# Editing a nanobody against a Microbotryum thioredoxin domain-containing protein

The target is a thioredoxin domain-containing protein from Microbotryum.

Target sequence: MPLVFPSFSVQSPDQVLSQVPEATSSASPFFLTFFASIDPNTGESWCIDCRKAQPVIDQHVPEANSALVFVGDRSEWKSSPLREAFGISRIPTIVKLTSKPSATSVSDSTSSHLVESDILDQAKLKKFLNLE

Starting nanobody, numbered sequentially along the chain: QVQLQESGGGLVQAGGSLRLSCAASGTSSIFSVMGWYRQAPGKQREWVAGIVGRVNTDYADFVKGRFTISRDNAKNTVFLQMNSLKPEDTAVYYCNRVNVLNPGEPDPWGKGTQVTVSS

Backbone model:
């Protein structure tokens, strides 16, 4: 029996921000994981760094206070408005929010980032996710 | 052991509405895809709707505009709001959970919930 996956649209910055709960705070942060989309020809994320990180992200990043954000294919990512809106230039990146932004971009004072190889360091990841 | 429990089925008149629920035991990852499928007697199980994360949804053409998939903020429960029901929607409805990065190993199917639409 074939399983069918949803067709994934690339989210705009506003759509991503709409996922952030109003109650988001330093005590109850919200995490956004920016990840390369699945290449339909290979069935895998097109970004090797994303593929390296996926087991660690899968194991440790909780679904409850998080949202996954696919950034599109290589072409879509290169010109993505998500880069400026969330201060990201590399994937995978996990962005920690300590408040829901009132604008279409996050601020340095209410957000922090964990990027690529730092995600692979499980001690850094767990501390970043408040799991210790 | 991961288990999926469907509920909310029943008998309803054509044009009516039902809301199905799917409760999943165990922890989901952010890569989890939840979906609804249905199987009428003598037919193959067919995909109805799917959701990834909070907002990435998709629907089979035969239910577009009538059915809405949604997810609890806790992400352990998925709903299917079924409006404008037709007799051809009569089936056992199943939910399923699969990791998008390992689609060959879906969670075991639950028992499903019967939806019967009378004309």
């Amino acid at each position: 029996m074939p399983l069918v996956f949803p067709s994934f649209s690339v989210q705009s910055p506003d759509q991503v921000l709409s996922q952030v709960p109003e109650a988001t705070s330093s005590a109850s942060p919200f995490f956004l994981t920016f990840f390369a989309s699945i290449d339909p020809n290979t069935g895998e994320s097109w970004c090797i760094d994303c593929r390296k990180a996926q087991p660690v992200i899968d194991q440790h990043v909780p679904e409850a206070n998080s949202a996954l954000v696919f950034v599109g294919d290589r072409s879509e990512w290169k010109s993505s408005p998500l880069r400026e809106a969330f201060g990201i230039s590399r994937i995978p990146t996990i962005v920690k929010l300590t408040s829901k932004p009132s604008a279409t971009s996050v601020s340095d004072s209410t957000s922090s980032h964990l990027v690529e190889s730092d995600i692979l360091d499980q001690a850094k990841l767990k501390k970043f996710l408040n799991l210790e | 052991q991961v288990q999926l429990q469907e509920s909310g089925g029943g008998l309803v008149q054509a044009g009516g509405s039902l809301r199905l629920s799917c409760a999943a035991s165990g922890t989901s990852s952010i890569f989890s895809v939840m979906g609804w499928y249905r199987q009428a007697p003598g037919k193959q199980r067919e995909w109805v709707a799917g959701i990834v994360g909070r907002v990435n949804t998709d629907y089979a053409d035969f239910v577009k505009g009538r059915f809405t998939i949604s997810r609890d903020n806790a992400k352990n429960t998925v709903f299917l709001q079924m409006n404008s029901l037709k007799p051809e929607d009569t089936a056992v409805y199943y939910c399923n959970r699969v990791n998008v990065l390992n689609p060959g190993e879906p969670d075991p199917w639950g028992k499903g919930t019967q939806v019967t639409v009378s004309s």

All structures here are models, and all effects on binding are computed from them rather than measured.

## F31L

Mutant F31L is predicted to be affinity-lowering. In the parent, the best design so far, CDR1 residue F31 rests against target F35, I57, D58 and L68. The mutant cannot be placed reliably on the target, so its contacts are unknown, but leucine may be too small for this largely hydrophobic patch. F31 stays.

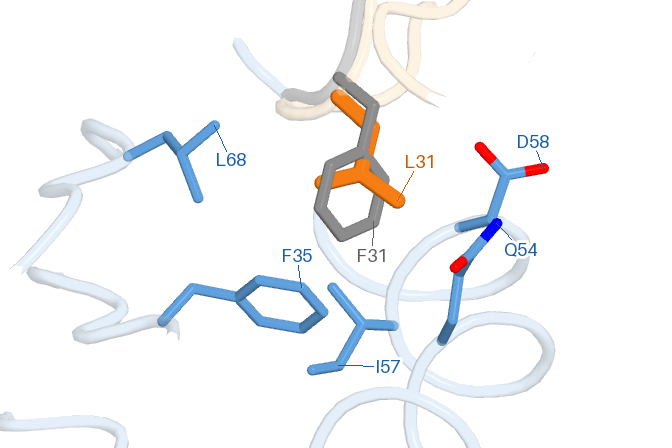
F31L beside target F35, Q54, I57, D58 and L68, with the old side chain gray, the new one orange and target residues blue. Throughout, dashed lines are the polar contacts of just the one model drawn; the description keeps to bonds found in a majority of the models.

## N56T

In the model, N56T seems inconsequential for binding. Asparagine and threonine at this CDR2 position both lie against target F8, suggesting that either small polar side chain can supply the contact. The parent keeps N56.

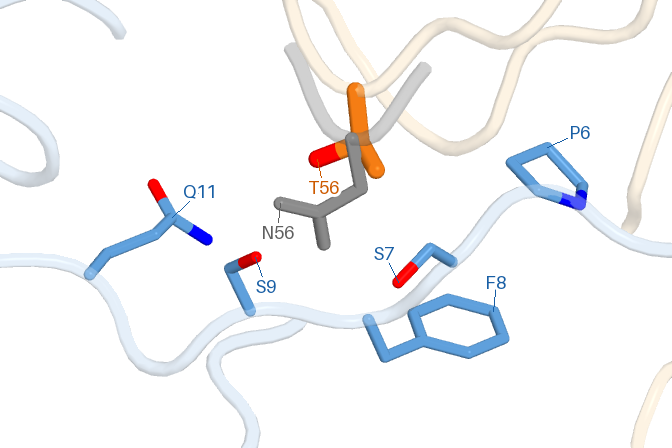
N56T with target P6, S7, F8, S9 and Q11.

## L101S

With the parent as the baseline, L101S leaves predicted affinity about level. Serine at this CDR3 position touches target Q54, as leucine does, and contacts shift a little around binder I30, V33 and V52. Leucine's extra carbons apparently contribute little. The edit is not kept.

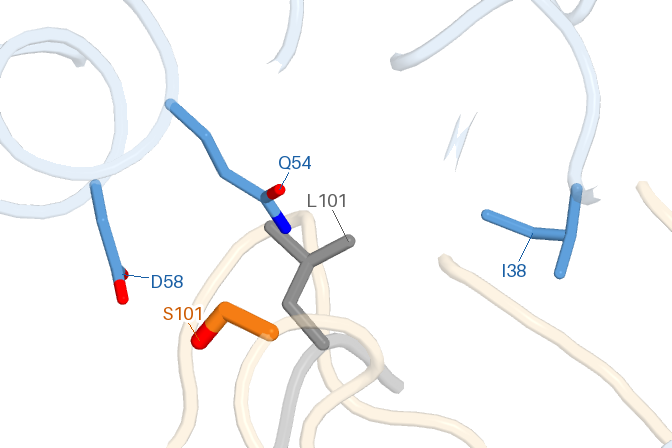
L101S with target I38, Q54 and D58.

## L101F

Mutant L101F is computed to be affinity-enhancing. Where leucine reaches only target Q54, phenylalanine also reaches F35, I38 and E44. The broad ring probably covers nonpolar surface that neither leucine nor serine can bury. Elsewhere, binder S28 and Y37 gain hydrogen bonds to the target backbone at E63 and V4, respectively. This mutant becomes the parent.

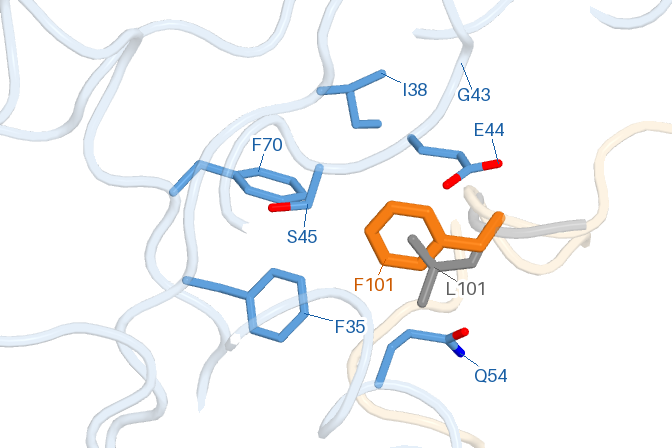
L101F with target F35, I38, E44, Q54 and their neighbors.

## G53L

Placed in the parent, G53L appears to make no real difference to modelled binding. The CDR2 glycine has no lasting target contact, whereas leucine meets target E63, S66, A67 and L68. However, binder S28 loses its backbone hydrogen bond to target E63, and binder I30 and Y37 leave target L68 and M1, respectively. The gains and losses may cancel. G53 stays.

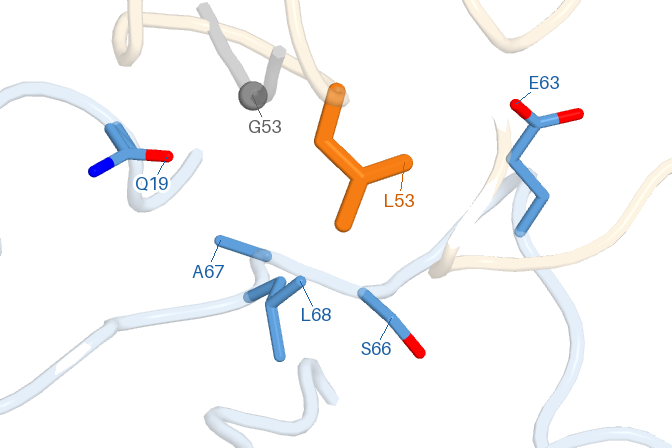
G53L with target Q19, E63, S66, A67 and L68.

## S28T/I30F/F31W/V52Y

Relative to the parent, S28T/I30F/F31W/V52Y lowers predicted affinity. The enlarged CDR1 residues F30 and W31 keep most of the old contacts, W31 adds a hydrogen bond to the backbone of target Q54, and Y52 in CDR2 adds target L68. But binder T28 loses the backbone bond to target E63, framework Y37 loses its bond to target V4, and framework Y37 and R45 leave target M1. The added bulk may disturb how the nanobody sits, though no single edit can be blamed. All are dropped.

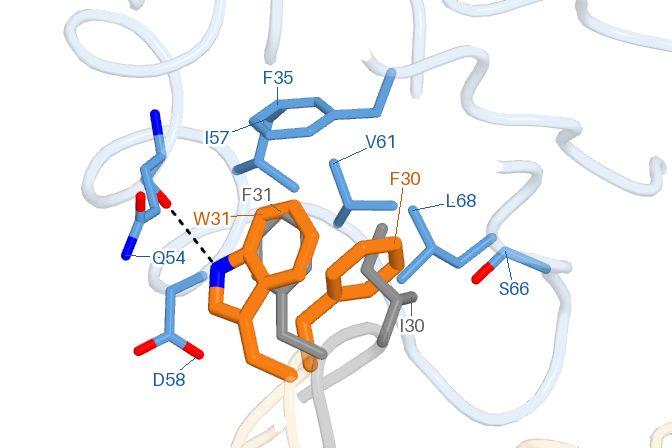
I30F and F31W with target F35, Q54, I57, D58, V61 and L68.

## V33M

The prediction classes V33M as affinity-enhancing. Valine at this CDR1 position contacts target F5 and P6, while methionine contacts P6 and F8. Its longer, flexible side chain plausibly fits well against the F8 ring. Binder W47 and R54 also gain target P6 and A67, respectively, and binder G53 forms a backbone hydrogen bond with target L68, although the recently gained bonds of binder S28 and Y37 disappear. M33 is carried forward.

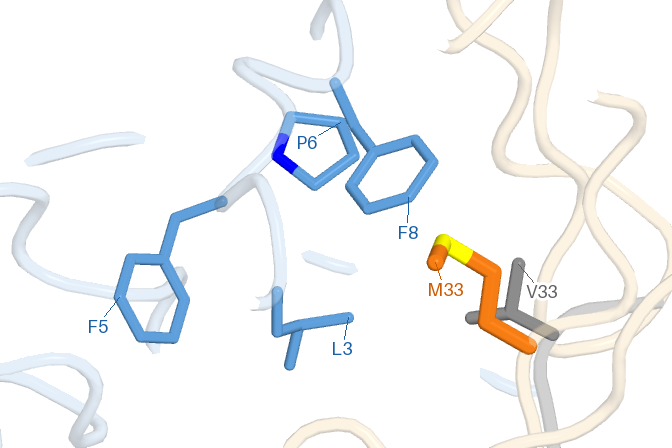
V33M with target L3, F5, P6 and F8.

## M33V/V52I/R54N/V98R

It seems from the model that M33V/V52I/R54N/V98R is neutral for binding. Binder V33 returns to target F5 and P6, and binder I52 touches only target F8. In CDR2, N54 gives up arginine's hydrogen bonds to the target backbone at A64 and S66, while R98 in CDR3 picks up target F5. The whole nanobody shifts, so helpful and harmful effects cannot be separated. The parent stands.

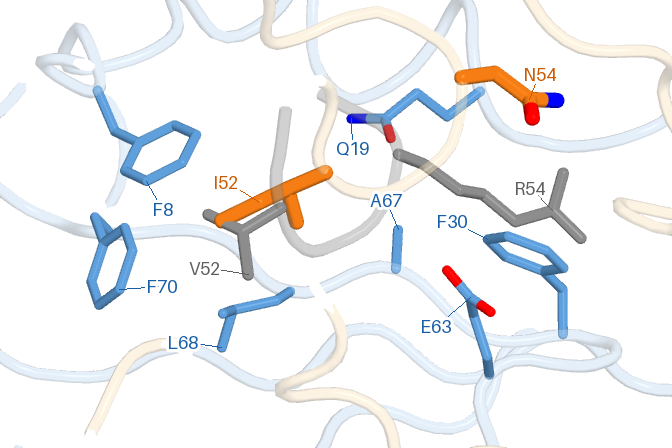
R54N and V52I with target F8, Q19, F30, A67, L68 and F70.

## S28E

Against the parent, S28E keeps expected affinity at baseline. Serine in CDR1 only grazes target E63. Glutamate makes fuller contact but brings two negative charges together, which may offset the benefit. S28 stays.

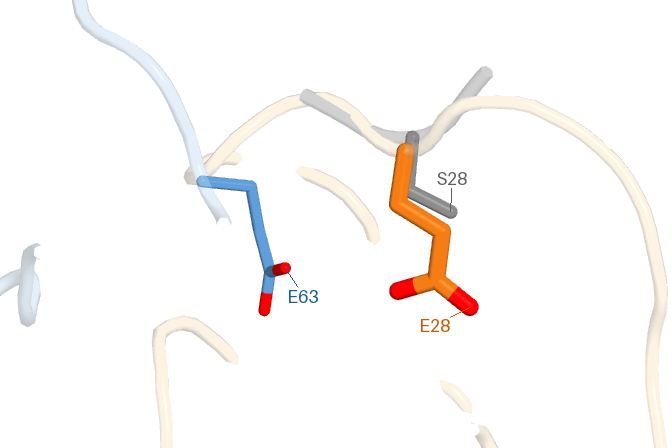
S28E with target E63.

## R54Y/F101M

Mutant R54Y/F101M is modelled as affinity-lowering. Tyrosine merely brushes target Q19, losing arginine's contacts with target F30 and A67 and its hydrogen bonds to the target backbone. Methionine keeps target F35, I38, Q54 and F70 but loses E44 and S45, perhaps because it is narrower than the ring. Either edit could be responsible, and neither is kept.

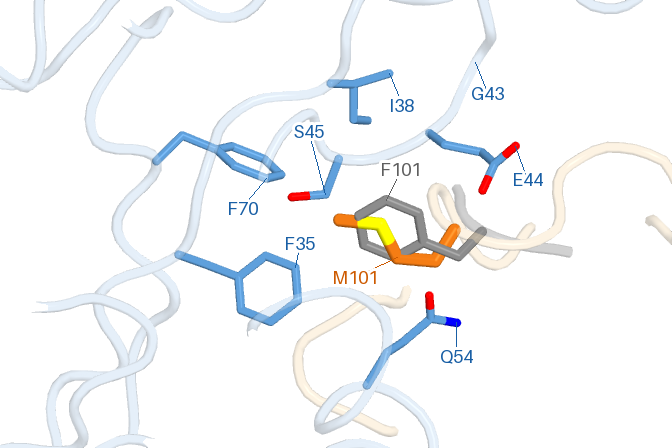
F101M with target F35, I38, E44, S45, Q54 and F70.

## N99Q

N99Q, when placed in the parent, looks inconsequential for predicted binding. The CDR3 asparagine hydrogen-bonds to target D58, whereas the longer glutamine hardly engages it. That bond may therefore add little, as often happens when water can substitute. The parent keeps N99.

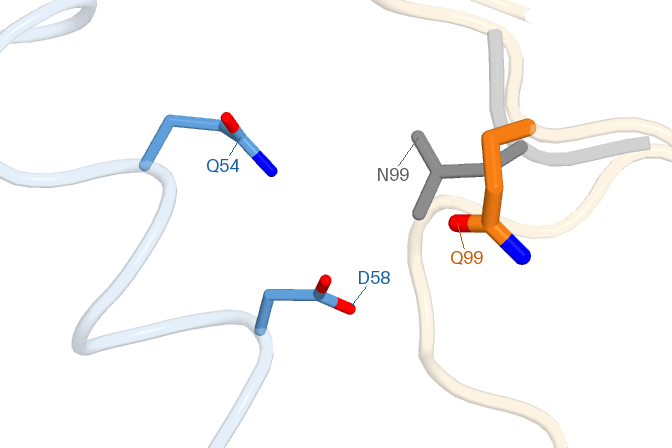
N99Q with target Q54 and D58.

## V52I/V98R

With the parent as the baseline, V52I/V98R raises predicted affinity. Isoleucine keeps valine's contacts with target F8 and F70 and adds L68, while binder R98 finds no stable partner. Binder S28 and I30 gain hydrogen bonds to target E63 and V61, respectively, as binder G53 loses its bond to target L68.

Better hydrophobic filling by I52 is a plausible cause, but neither edit is tested alone. The same pair gives no gain alongside M33V/R54N, suggesting that one or both of those edits carry a cost. V52I/V98R is carried forward.

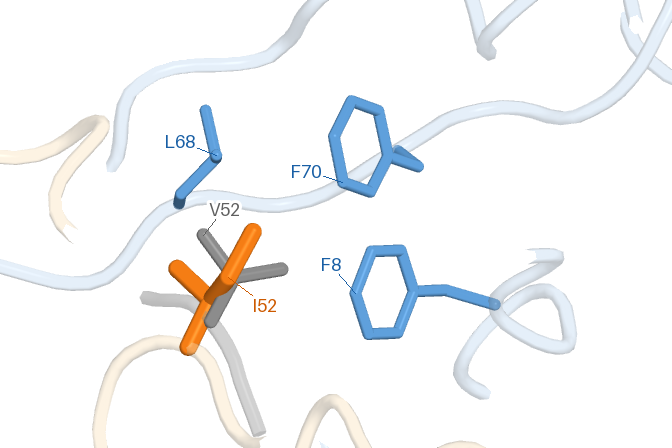
V52I with target F8, L68 and F70.

## R54V/N102T/P106E/D107G

Mutant R54V/N102T/P106E/D107G is predicted to be affinity-enhancing. In this parent, binder R54 only skims target S18 and Q19, so valine has little to lose. In CDR3, E106 gains a contact with target M1 that proline lacks, while positions 102 and 107 have no persistent contact before or after. Binder R98 now hydrogen-bonds to the backbone of target V4, and binder V100 meets target F8. CDR3 may settle better along the target's N-terminal stretch, but the credit belongs to the group. This mutant becomes the parent.

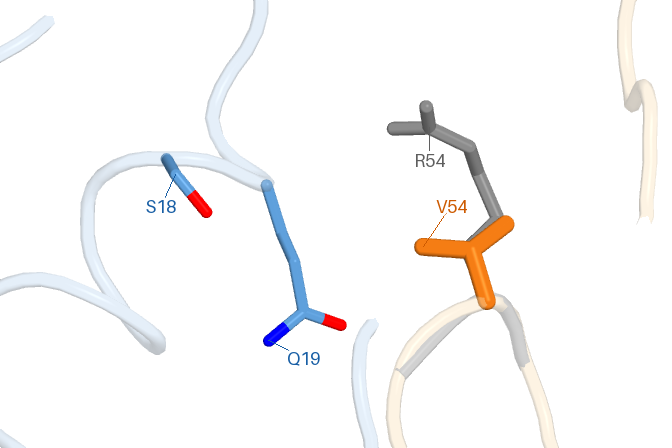
R54V with target S18 and Q19.

## V54A

In the model, V54A seems to leave binding much as it is. Both side chains make only glancing contact with target Q19, suggesting that this position is now peripheral. V54 stays.

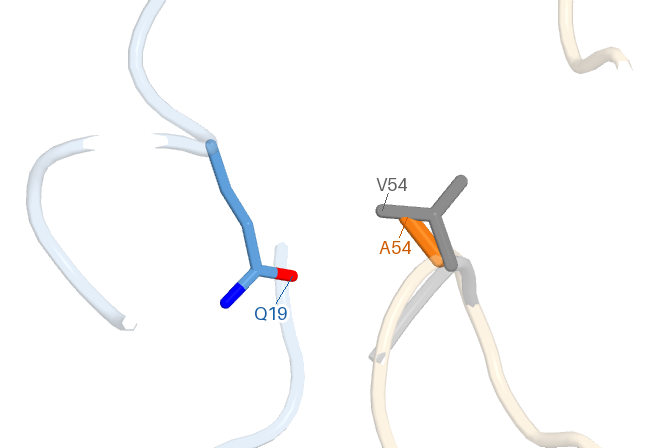
V54A with target Q19.

## S28D/T57F/R98S/F101L

Compared with the parent, S28D/T57F/R98S/F101L lowers computed affinity. Binder D28 keeps the backbone hydrogen bond with target E63 but loses serine's additional bond, and binder S98 loses the bond to target V4. Binder L101 retains target Q54 and adds D58, but gives up F35, I38, E44 and S45. CDR2 position 57 remains at the edge of the interface. Losing the F101 ring is a likely contributor, given the result for L101F alone, though the other edits may matter too. None is kept.

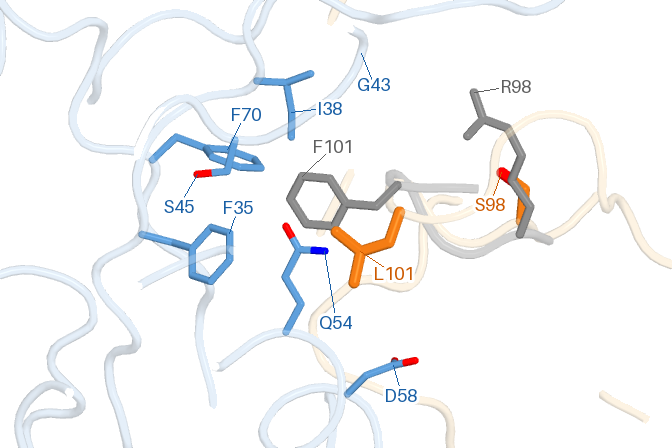
F101L and R98S with target F35, I38, S45, Q54, D58 and F70.

## The final design and what the target favors

The best design carries V33M/V52I/R54V/V98R/L101F/N102T/P106E/D107G. It is predicted to bind far better than the starting nanobody, and its interface is modelled with confidence.

Final sequence: QVQLQESGGGLVQAGGSLRLSCAASGTSSIFSMMGWYRQAPGKQREWVAGIIGVVNTDYADFVKGRFTISRDNAKNTVFLQMNSLKPEDTAVYYCNRRNVFTPGEEGPWGKGTQVTVSS

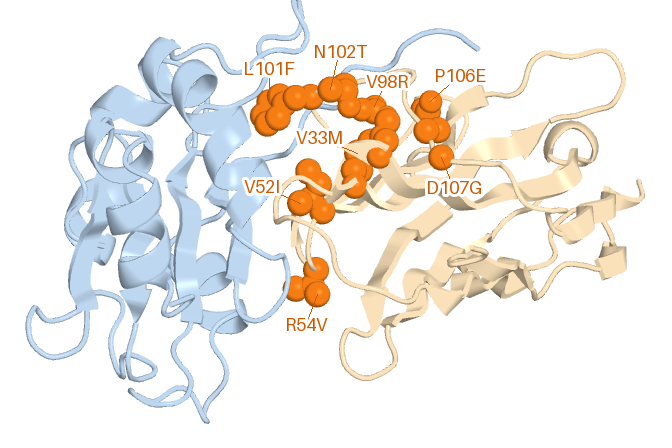
The final complex, with the target pale blue, the binder pale orange and side chains that differ from the start as orange spheres.

The predictions favor phenylalanine at binder positions 31 and 101, both against target F35 and Q54. F31 extends to target I57 and L68, and F101 to target I38, E44 and S45. They also favor methionine at binder 33, beside target P6, and isoleucine at binder 52, against target F8, L68 and F70, although I52 is supported only together with R98.

Around these hydrophobic contacts, the favored model has polar partners: binder S28 and R71 for target E63, binder S29 and N99 for target D58, and binder R98 for the backbone of target V4. Binder Y37, R45, E106 and W109 gather around target M1.

The predictions argue against leucine in place of either phenylalanine and, less specifically, against enlarging binder 30, 31 and 52 together with S28T. Extra contact alone brings no expected gain when it displaces existing interactions, as with G53L, or pairs like charges, as with S28E.